# Mutations at the interface between a nanobody and a bacterial EthD domain

This site presents a mixed chemical problem. Aromatic and aliphatic side chains on the target's helices and loops lie among charged residues and exposed backbone groups, so a binder must cover nonpolar surface while supplying partners for the polar atoms nearby.

The target is a bacterial EthD domain-containing protein: MTDHQGLLLFMADIDAKREDEFNRWYEEEHVPERLAIPGFLRACRYKAVVGAPRYLALYEVVSPDVFSSAEYLRYLKGPGETAGTKSILTSTTNVTRNIYMKISERRA

The starting binder is a nanobody (VHH): DVQLQASGGGSVQAGGSLRLSCVASQNIGSNFILGWYRQVPGSQRERVALIVLGATDYAGSVEGRFTISRDNAKNSIYLQMNNLKPEDSAVYYCRADNGRYYWGQGTQVTVSS

Predicted complex (target, then binder):
């Protein structure tokens, strides 16, 4: 049932000299990989206008249980994490990664 | 930053067991993806075992023989390795991942036939 949707929040900073590489990797590799995982519904990325860290990614999923599913774990194992993923994820700073359950939703 | 310290490697004859430990310098909460990887010279580091929110996954070559676990009170991750084979010989690395990868120093496992 959709009233138990989940959200993965990821926030991070990246060195300015790697920012273009980070954004390309995110758009071309990381987001598509995540959206291919069963139960991932939507991904949105944001760049801070005010505040820190500079980048925010939100992944909407059918349920928080997606993040402990065999399918998700298999994709984390993925056919060889690329050198790009390994390089990027060792250079992020001020990282926050949280998993939430949707507890309400309202529309204007 | 999280610092990881791996230990428990050593030499053992085929069929033997070893238990690897990895201690984190800070709390490694449930928001971390935790794993063990191994590497032989000349090859890429390969994933051996992963634990996320209590769910586990193993490489096919070690399934049924290796068990990953965590002890939140001790900020520790373990790999119990049973029925070891010579092909399990490698440097083993623990990793913690909360959107940034933190690697432990390797611990050598050598299995002689």
């Amino acid at each position: 049932m959709t009233d138990h949707q989940g959200l993965l929040l990821f926030m991070a900073d990246i060195d300015a000299k790697r920012e273009d590489e980070f954004n390309r990797w995110y758009e071309e590799e990381h987001v598509p990989e995540r959206l291919a995982i069963p139960g991932f519904l939507r991904a949105c990325r944001y760049k801070a206008v005010v505040g820190a860290p500079r980048y925010l990614a939100l992944y909407e999923v059918v349920s928080p249980d997606v993040f402990s599913s065999a399918e998700y774990l298999r994709y984390l194992k993925g056919p060889g994490e690329t050198a790009g993923t390994k390089s990027i994820l060792t250079s992020t700073t001020n990282v926050t990664r949280n998993i939430y359950m949707k507890i309400s939703e309202r529309r204007a | 930053d999280v610092q990881l310290q791996a230990s428990g490697g050593g030499s053992v004859q085929a069929g033997g067991s070893l238990r690897l430990s990895c201690v984190a310098s800070q709390n490694i909460g449930s928001n971390f993806i935790l794993g063990w990887y191994r590497q032989v010279p000349g090859s890429q580091r390969e994933r051996v075992a992963l634990i996320v929110l209590g769910a586990t996954d193993y490489a096919g070559s070690v399934e049924g023989r290796f068990t990953i676990s965590r002890d939140n009170a001790k900020n520790s991750i373990y790999l119990q390795m049973n029925n070891l084979k010579p092909e399990d010989s490698a440097v083993y690395y623990c990793r913690a991942d909360n959107g940034r990868y933190y690697w432990g120093q390797g611990t050598q496992v050598t299995v002689s036939s």

Residues are numbered sequentially along each chain, not by an antibody scheme. All structures, and all gains, losses and ties in binding, are computed estimates rather than measurements. Each variant is built on and compared with the template, the best design up to that point.

## 1. Y101S

Y101S, in CDR3, sharply reduces predicted binding. In the template, the tyrosine hydrogen-bonds to target E81, lies against E81, K86, L89 and T90, and pairs its backbone with L89. The variant has no reliable pose, probably because serine is too short to replace the ring's contacts. The mutation is discarded.

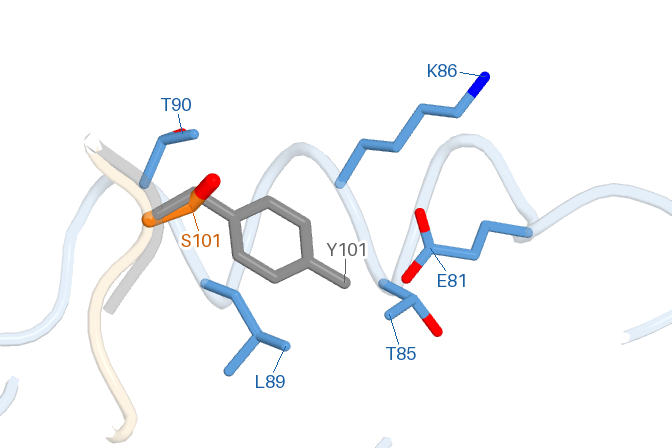
Y101S overlaid on the template pose near target E81, K86, L89 and T90, with the old side chain gray, the new one orange and target residues blue. In every panel, a dashed line is a polar contact in that particular model; some don't hold up in repeat predictions, and the text doesn't count them.

## 2. L50W and G99W

With L50W in CDR2 and G99W in CDR3, the nanobody is far less likely to bind, by the model. Originally, L50 touches target L76 and G99 makes a backbone hydrogen bond to target T92. No convincing complex emerges with the tryptophans. Either large ring might crowd the interface, but their effects cannot be separated. Neither is kept.

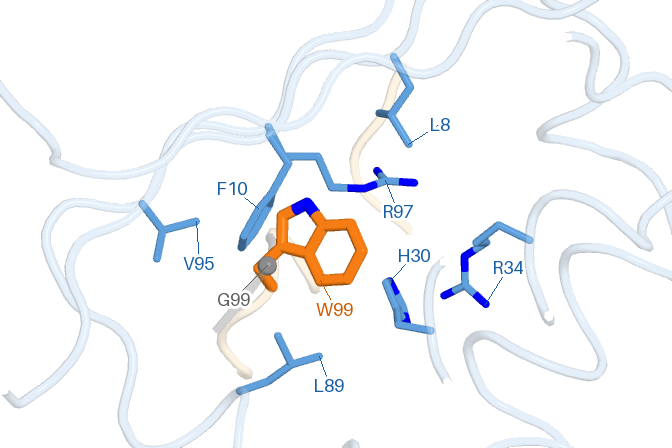
G99W with target F10, H30, L89 and R97.

## 3. V52F and A55L

The CDR2 pair V52F and A55L leaves predicted binding essentially unchanged. Binder position 52 trades target L73 for the aromatic F67 and Y72, while position 55 keeps S68 and trades L73 for S69. Binder L50 gains target K77, but G99 loses its bond to T92. The larger side chains appear to redistribute contacts without net benefit, and the template stands.

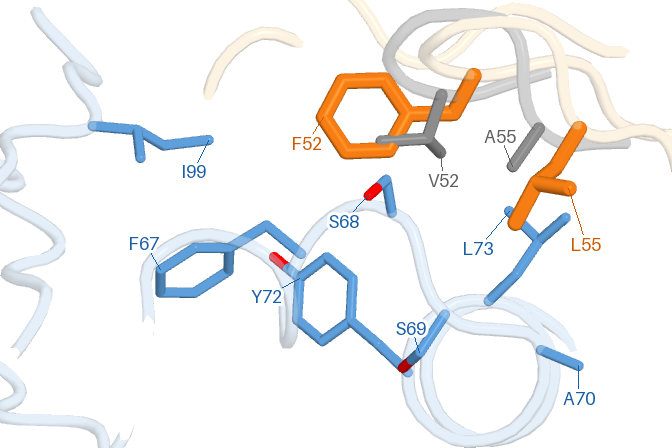
V52F and A55L with target F67, S68, S69, Y72 and L73.

## 4. I33P and G99R

Combining I33P in CDR1 with G99R is predicted to diminish binding greatly. The template's I33 rests against target L76 and R97, and G99 bonds to T92; the variant cannot be placed with confidence. Proline could distort the backbone, and arginine could be repelled by target R97, but neither is tested alone. Both are dropped.

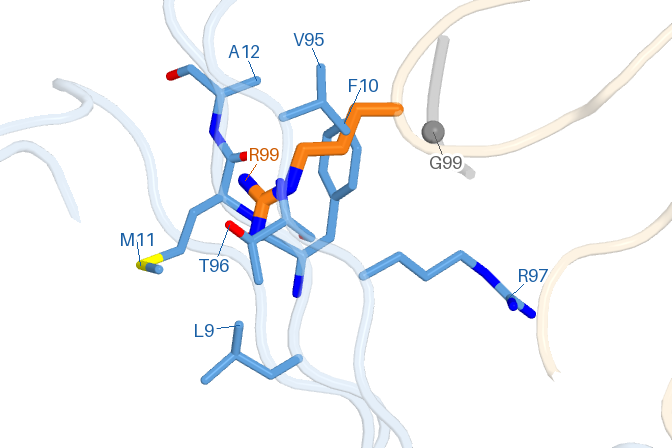
G99R overlaid on the template pose near target F10, V95, T96 and R97.

## 5. N98D

Predicted binding falls steeply with N98D in CDR3. The asparagine only grazes target F10, V95, T96 and R97, yet the similarly sized aspartate yields no dependable pose, despite the positive arginine nearby. These faint contacts do not explain the loss. N98 stays.

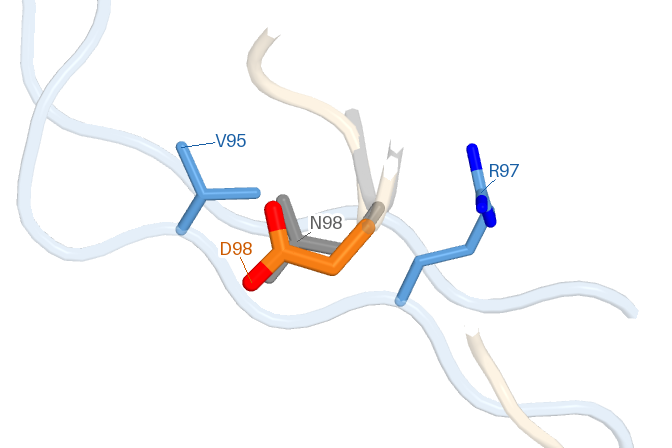
N98D with target V95 and R97.

## 6. Y58S and N98R

Y58S in CDR2, together with N98R, reduces predicted binding, though less severely. Binder Y58 has no persistent target contact and N98 has only marginal ones. The variant's placement is uncertain, and neither mutation can be singled out as the cause. The template is retained.

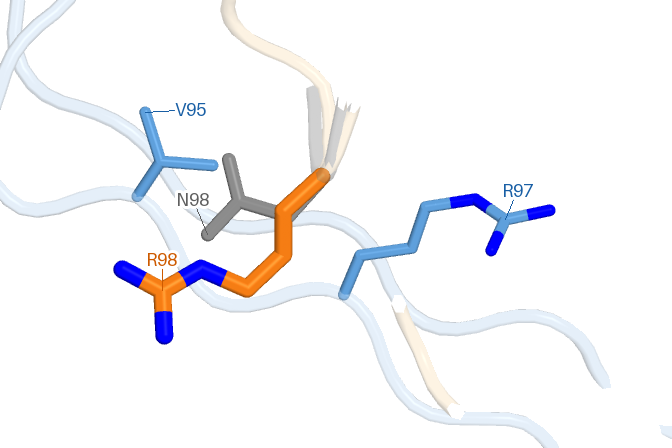
N98R with target V95 and R97.

## 7. V52N

V52N is predicted to boost binding. Like valine, asparagine contacts target L73, but its amide also hydrogen-bonds to the backbone of target F67. Binder A55 gains S69 and D57 gains R74, while N31 loses one bond to the backbone of target R97. A compact polar side chain plausibly suits this spot because it satisfies exposed backbone without giving up the leucine contact. This variant becomes the template.

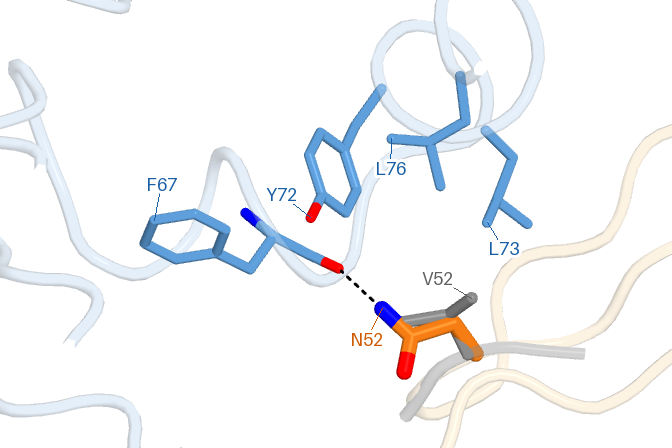
V52N with target F67, Y72, L73 and L76.

## 8. L50E

Predicted binding is improved by L50E. In this template, the leucine touches target L73; glutamate retains that contact and also reaches K77. Opposite charges may help, although no salt bridge is modelled. Binder N31 recovers its bond to the R97 backbone and I33 gains K77. Against this, binder R47 loses a bond to the backbone of target L76, and binder R95 comes close to the like-charged K77. E50 is carried forward.

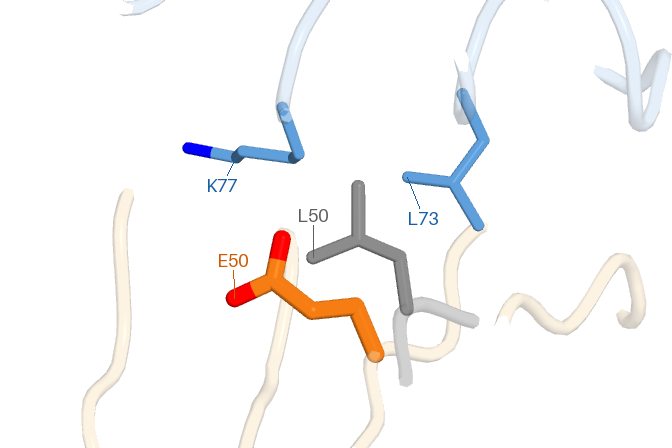
L50E with target L73 and K77.

## 9. G99H

On the template carrying N52 and E50, G99H makes binding much less likely, by the model. Glycine bonds to target T92 through its backbone, whereas the histidine variant has no trustworthy pose. The added ring may be hard to accommodate in this arrangement of the interface, though the contacts do not show why. The template is unchanged.

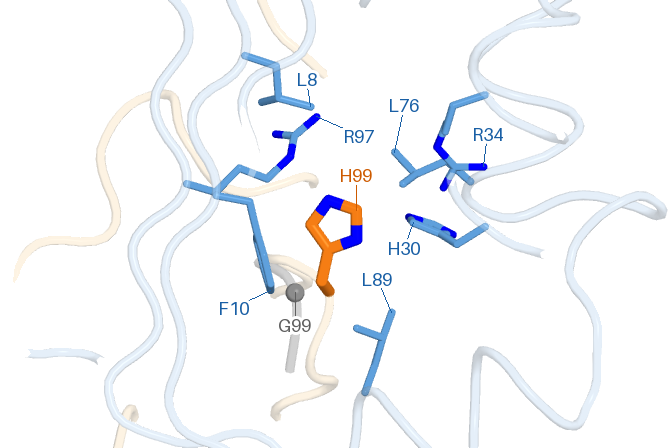
G99H with target F10, H30, L89 and R97.

## 10. E50L and G99H

Pairing the reversion E50L with G99H improves predicted binding. H99 preserves the backbone bond to target T92, fits against F10, Y26 and L89, and hydrogen-bonds to Y26. An imidazole suits such a patch, offering both a flat face and polar nitrogens. Binder L50 keeps L73 but gives up K77. Elsewhere, framework Y37 gains a hydrogen bond to target E81, I33 exchanges L76 and K77 for Y72, and N31 again loses its bond to the R97 backbone.

This variant differs from variant 9 only at position 50, so histidine is favored alongside leucine but not glutamate. The two positions may be coupled through the way the nanobody sits on the target. The new template carries L50, N52 and H99.

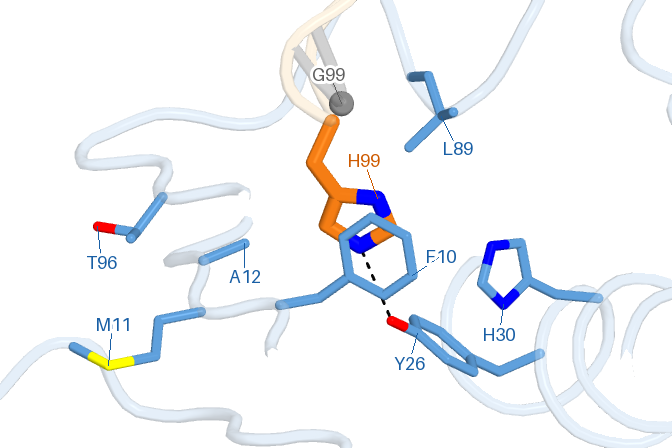
G99H, in the variant that also carries E50L, with target F10, Y26, H30 and L89.

## 11. I33V

I33V reduces predicted binding. Isoleucine touches both target Y72 and R97, while valine, one carbon smaller, contacts L76 instead. Binder R100 gains a bond to the backbone of target T90, but binder Q44, R45 and Y101 lose contact with T82, G84 and S87, respectively. These distant changes suggest that the extra carbon helps seat the whole nanobody. I33 is retained.

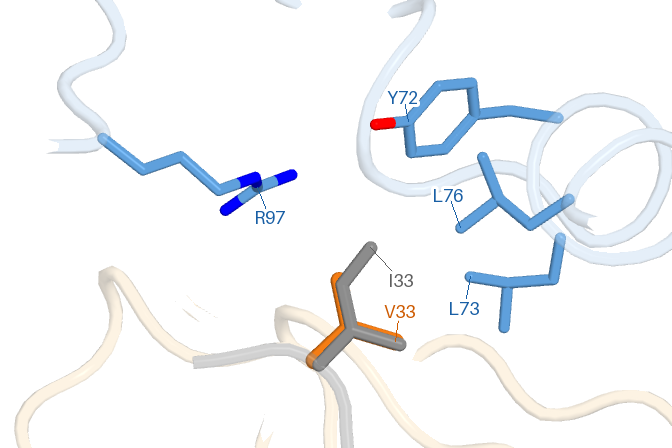
I33V with target Y72, L73, L76 and R97.

## 12. I33V and I51T

When I33V is joined by I51T in CDR2, predicted binding is greatly reduced and no credible pose remains. In the template, I33 contacts target Y72 and R97, while I51 only brushes L73. The loss exceeds that from I33V alone, suggesting an added cost from threonine, perhaps through weaker packing within the nanobody. Neither mutation is adopted.

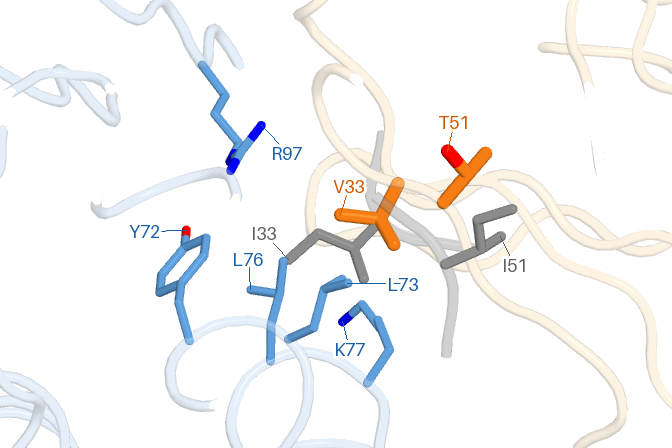
I33V and I51T with target Y72, L73, L76, K77 and R97.

## 13. N98H

The model rates N98H far less likely to bind. Asparagine lightly touches target V95, T96 and R97, and the histidine variant has no well-defined placement. Acidic, basic and aromatic replacements have now all appeared in poorer variants. A role for N98 in shaping CDR3 would fit these results, but is only an inference. Asparagine stays.

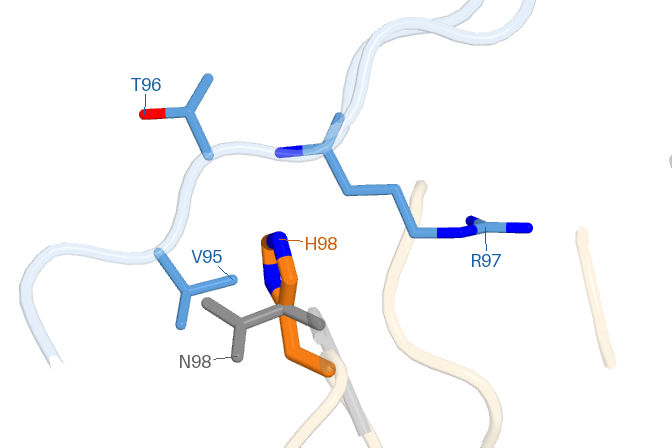
N98H with target V95, T96 and R97.

## 14. D57G

D57G, in CDR2, is predicted to diminish binding sharply. The aspartate lies against target L73 and R74 and forms a salt bridge with R74. Glycine offers neither charge nor side-chain surface and adds flexibility, any of which could account for the unresolved pose. D57 is kept.

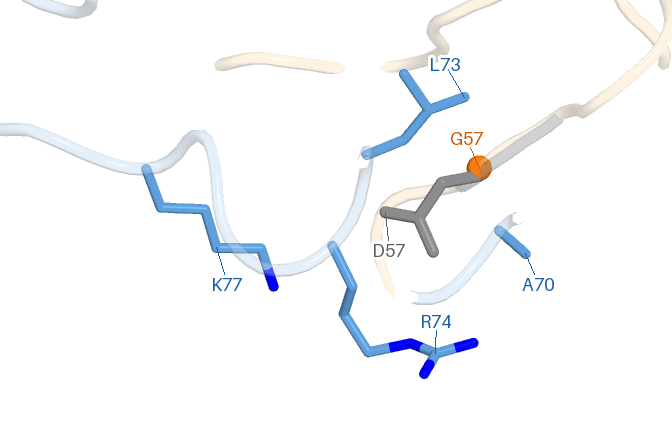
D57G overlaid on the template pose near target L73, R74 and K77.

## 15. Y101R

A large drop in predicted binding follows Y101R. Here the tyrosine contacts target S87 and L89 and still pairs its backbone with L89. Arginine gives no reliable complex, even with target E81 in the vicinity. Taken with Y101S, this suggests a need for the ring that length and charge cannot meet. The tyrosine remains.

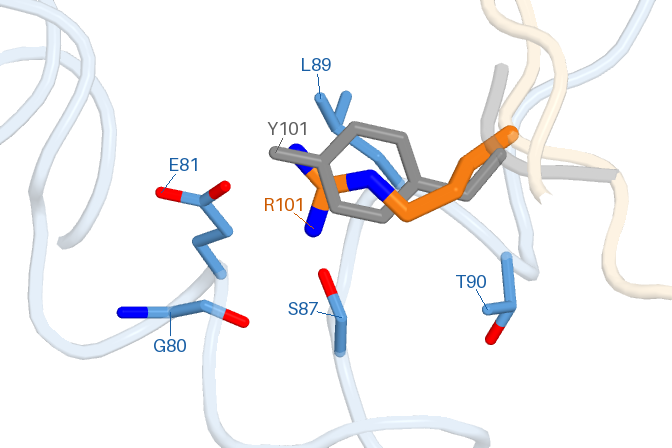
Y101R overlaid on the template pose near target E81, S87, L89 and T90.

## 16. D97S

With D97S in CDR3, predicted binding is much reduced and the pose becomes uncertain. Binder D97 makes only glancing contact with target R97, too little to explain the result. The aspartate may contribute longer-range attraction or support the loop. The mutation is discarded.

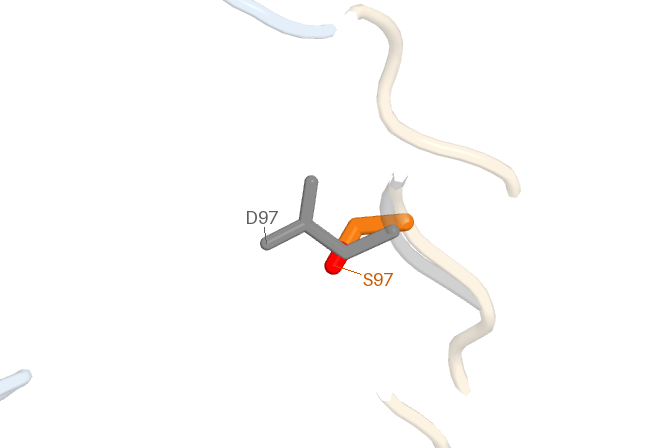
D97S overlaid on the template pose, with no target residue close enough to be drawn.

## The resulting design and what the target favors

The best design is variant 10, which differs from the start by V52N and G99H. It has a confidently modelled interface and greatly improved predicted binding.

Its sequence is: DVQLQASGGGSVQAGGSLRLSCVASQNIGSNFILGWYRQVPGSQRERVALINLGATDYAGSVEGRFTISRDNAKNSIYLQMNNLKPEDSAVYYCRADNHRYYWGQGTQVTVSS

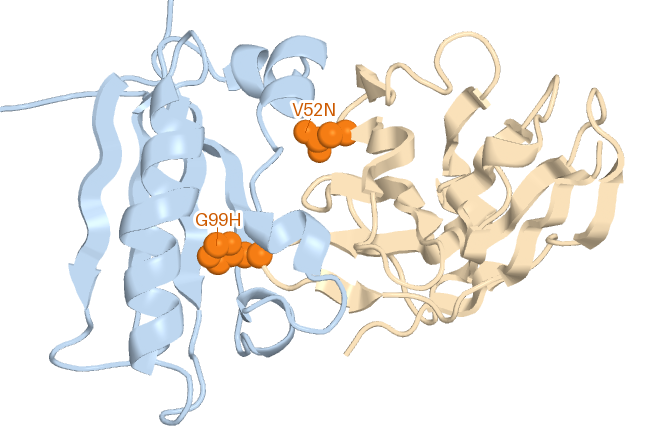
The whole final complex, with the target pale blue, the binder pale orange and the side chains that differ from the start as orange spheres.

In CDR3, the predictions favor histidine at 99 against target F10, Y26 and L89, and tyrosine at 101 against S87 and L89. Binder residues 99 to 101 also hydrogen-bond to target T92 and L89. In CDR2, they favor asparagine at 52 to meet the F67 backbone, aspartate at 57 to pair with R74, and leucine at 50 against L73. In CDR1, isoleucine at 33 spans target Y72 and R97. Framework residues Y37, Q44, R47 and W103 add modelled hydrogen bonds to target E81, T82 and the backbone of L73, L76 and G84, although none was varied.

The predictions argue against shortening binder I33, removing the side chain of D57, or replacing Y101 with serine or arginine. They also favor preserving binder D97 and N98, and probably I51, despite their faint contacts. Extra bulk at 52 and 55 together brings no computed gain. Finally, they disfavor combining E50 with H99, although each improves predicted binding in the other's absence.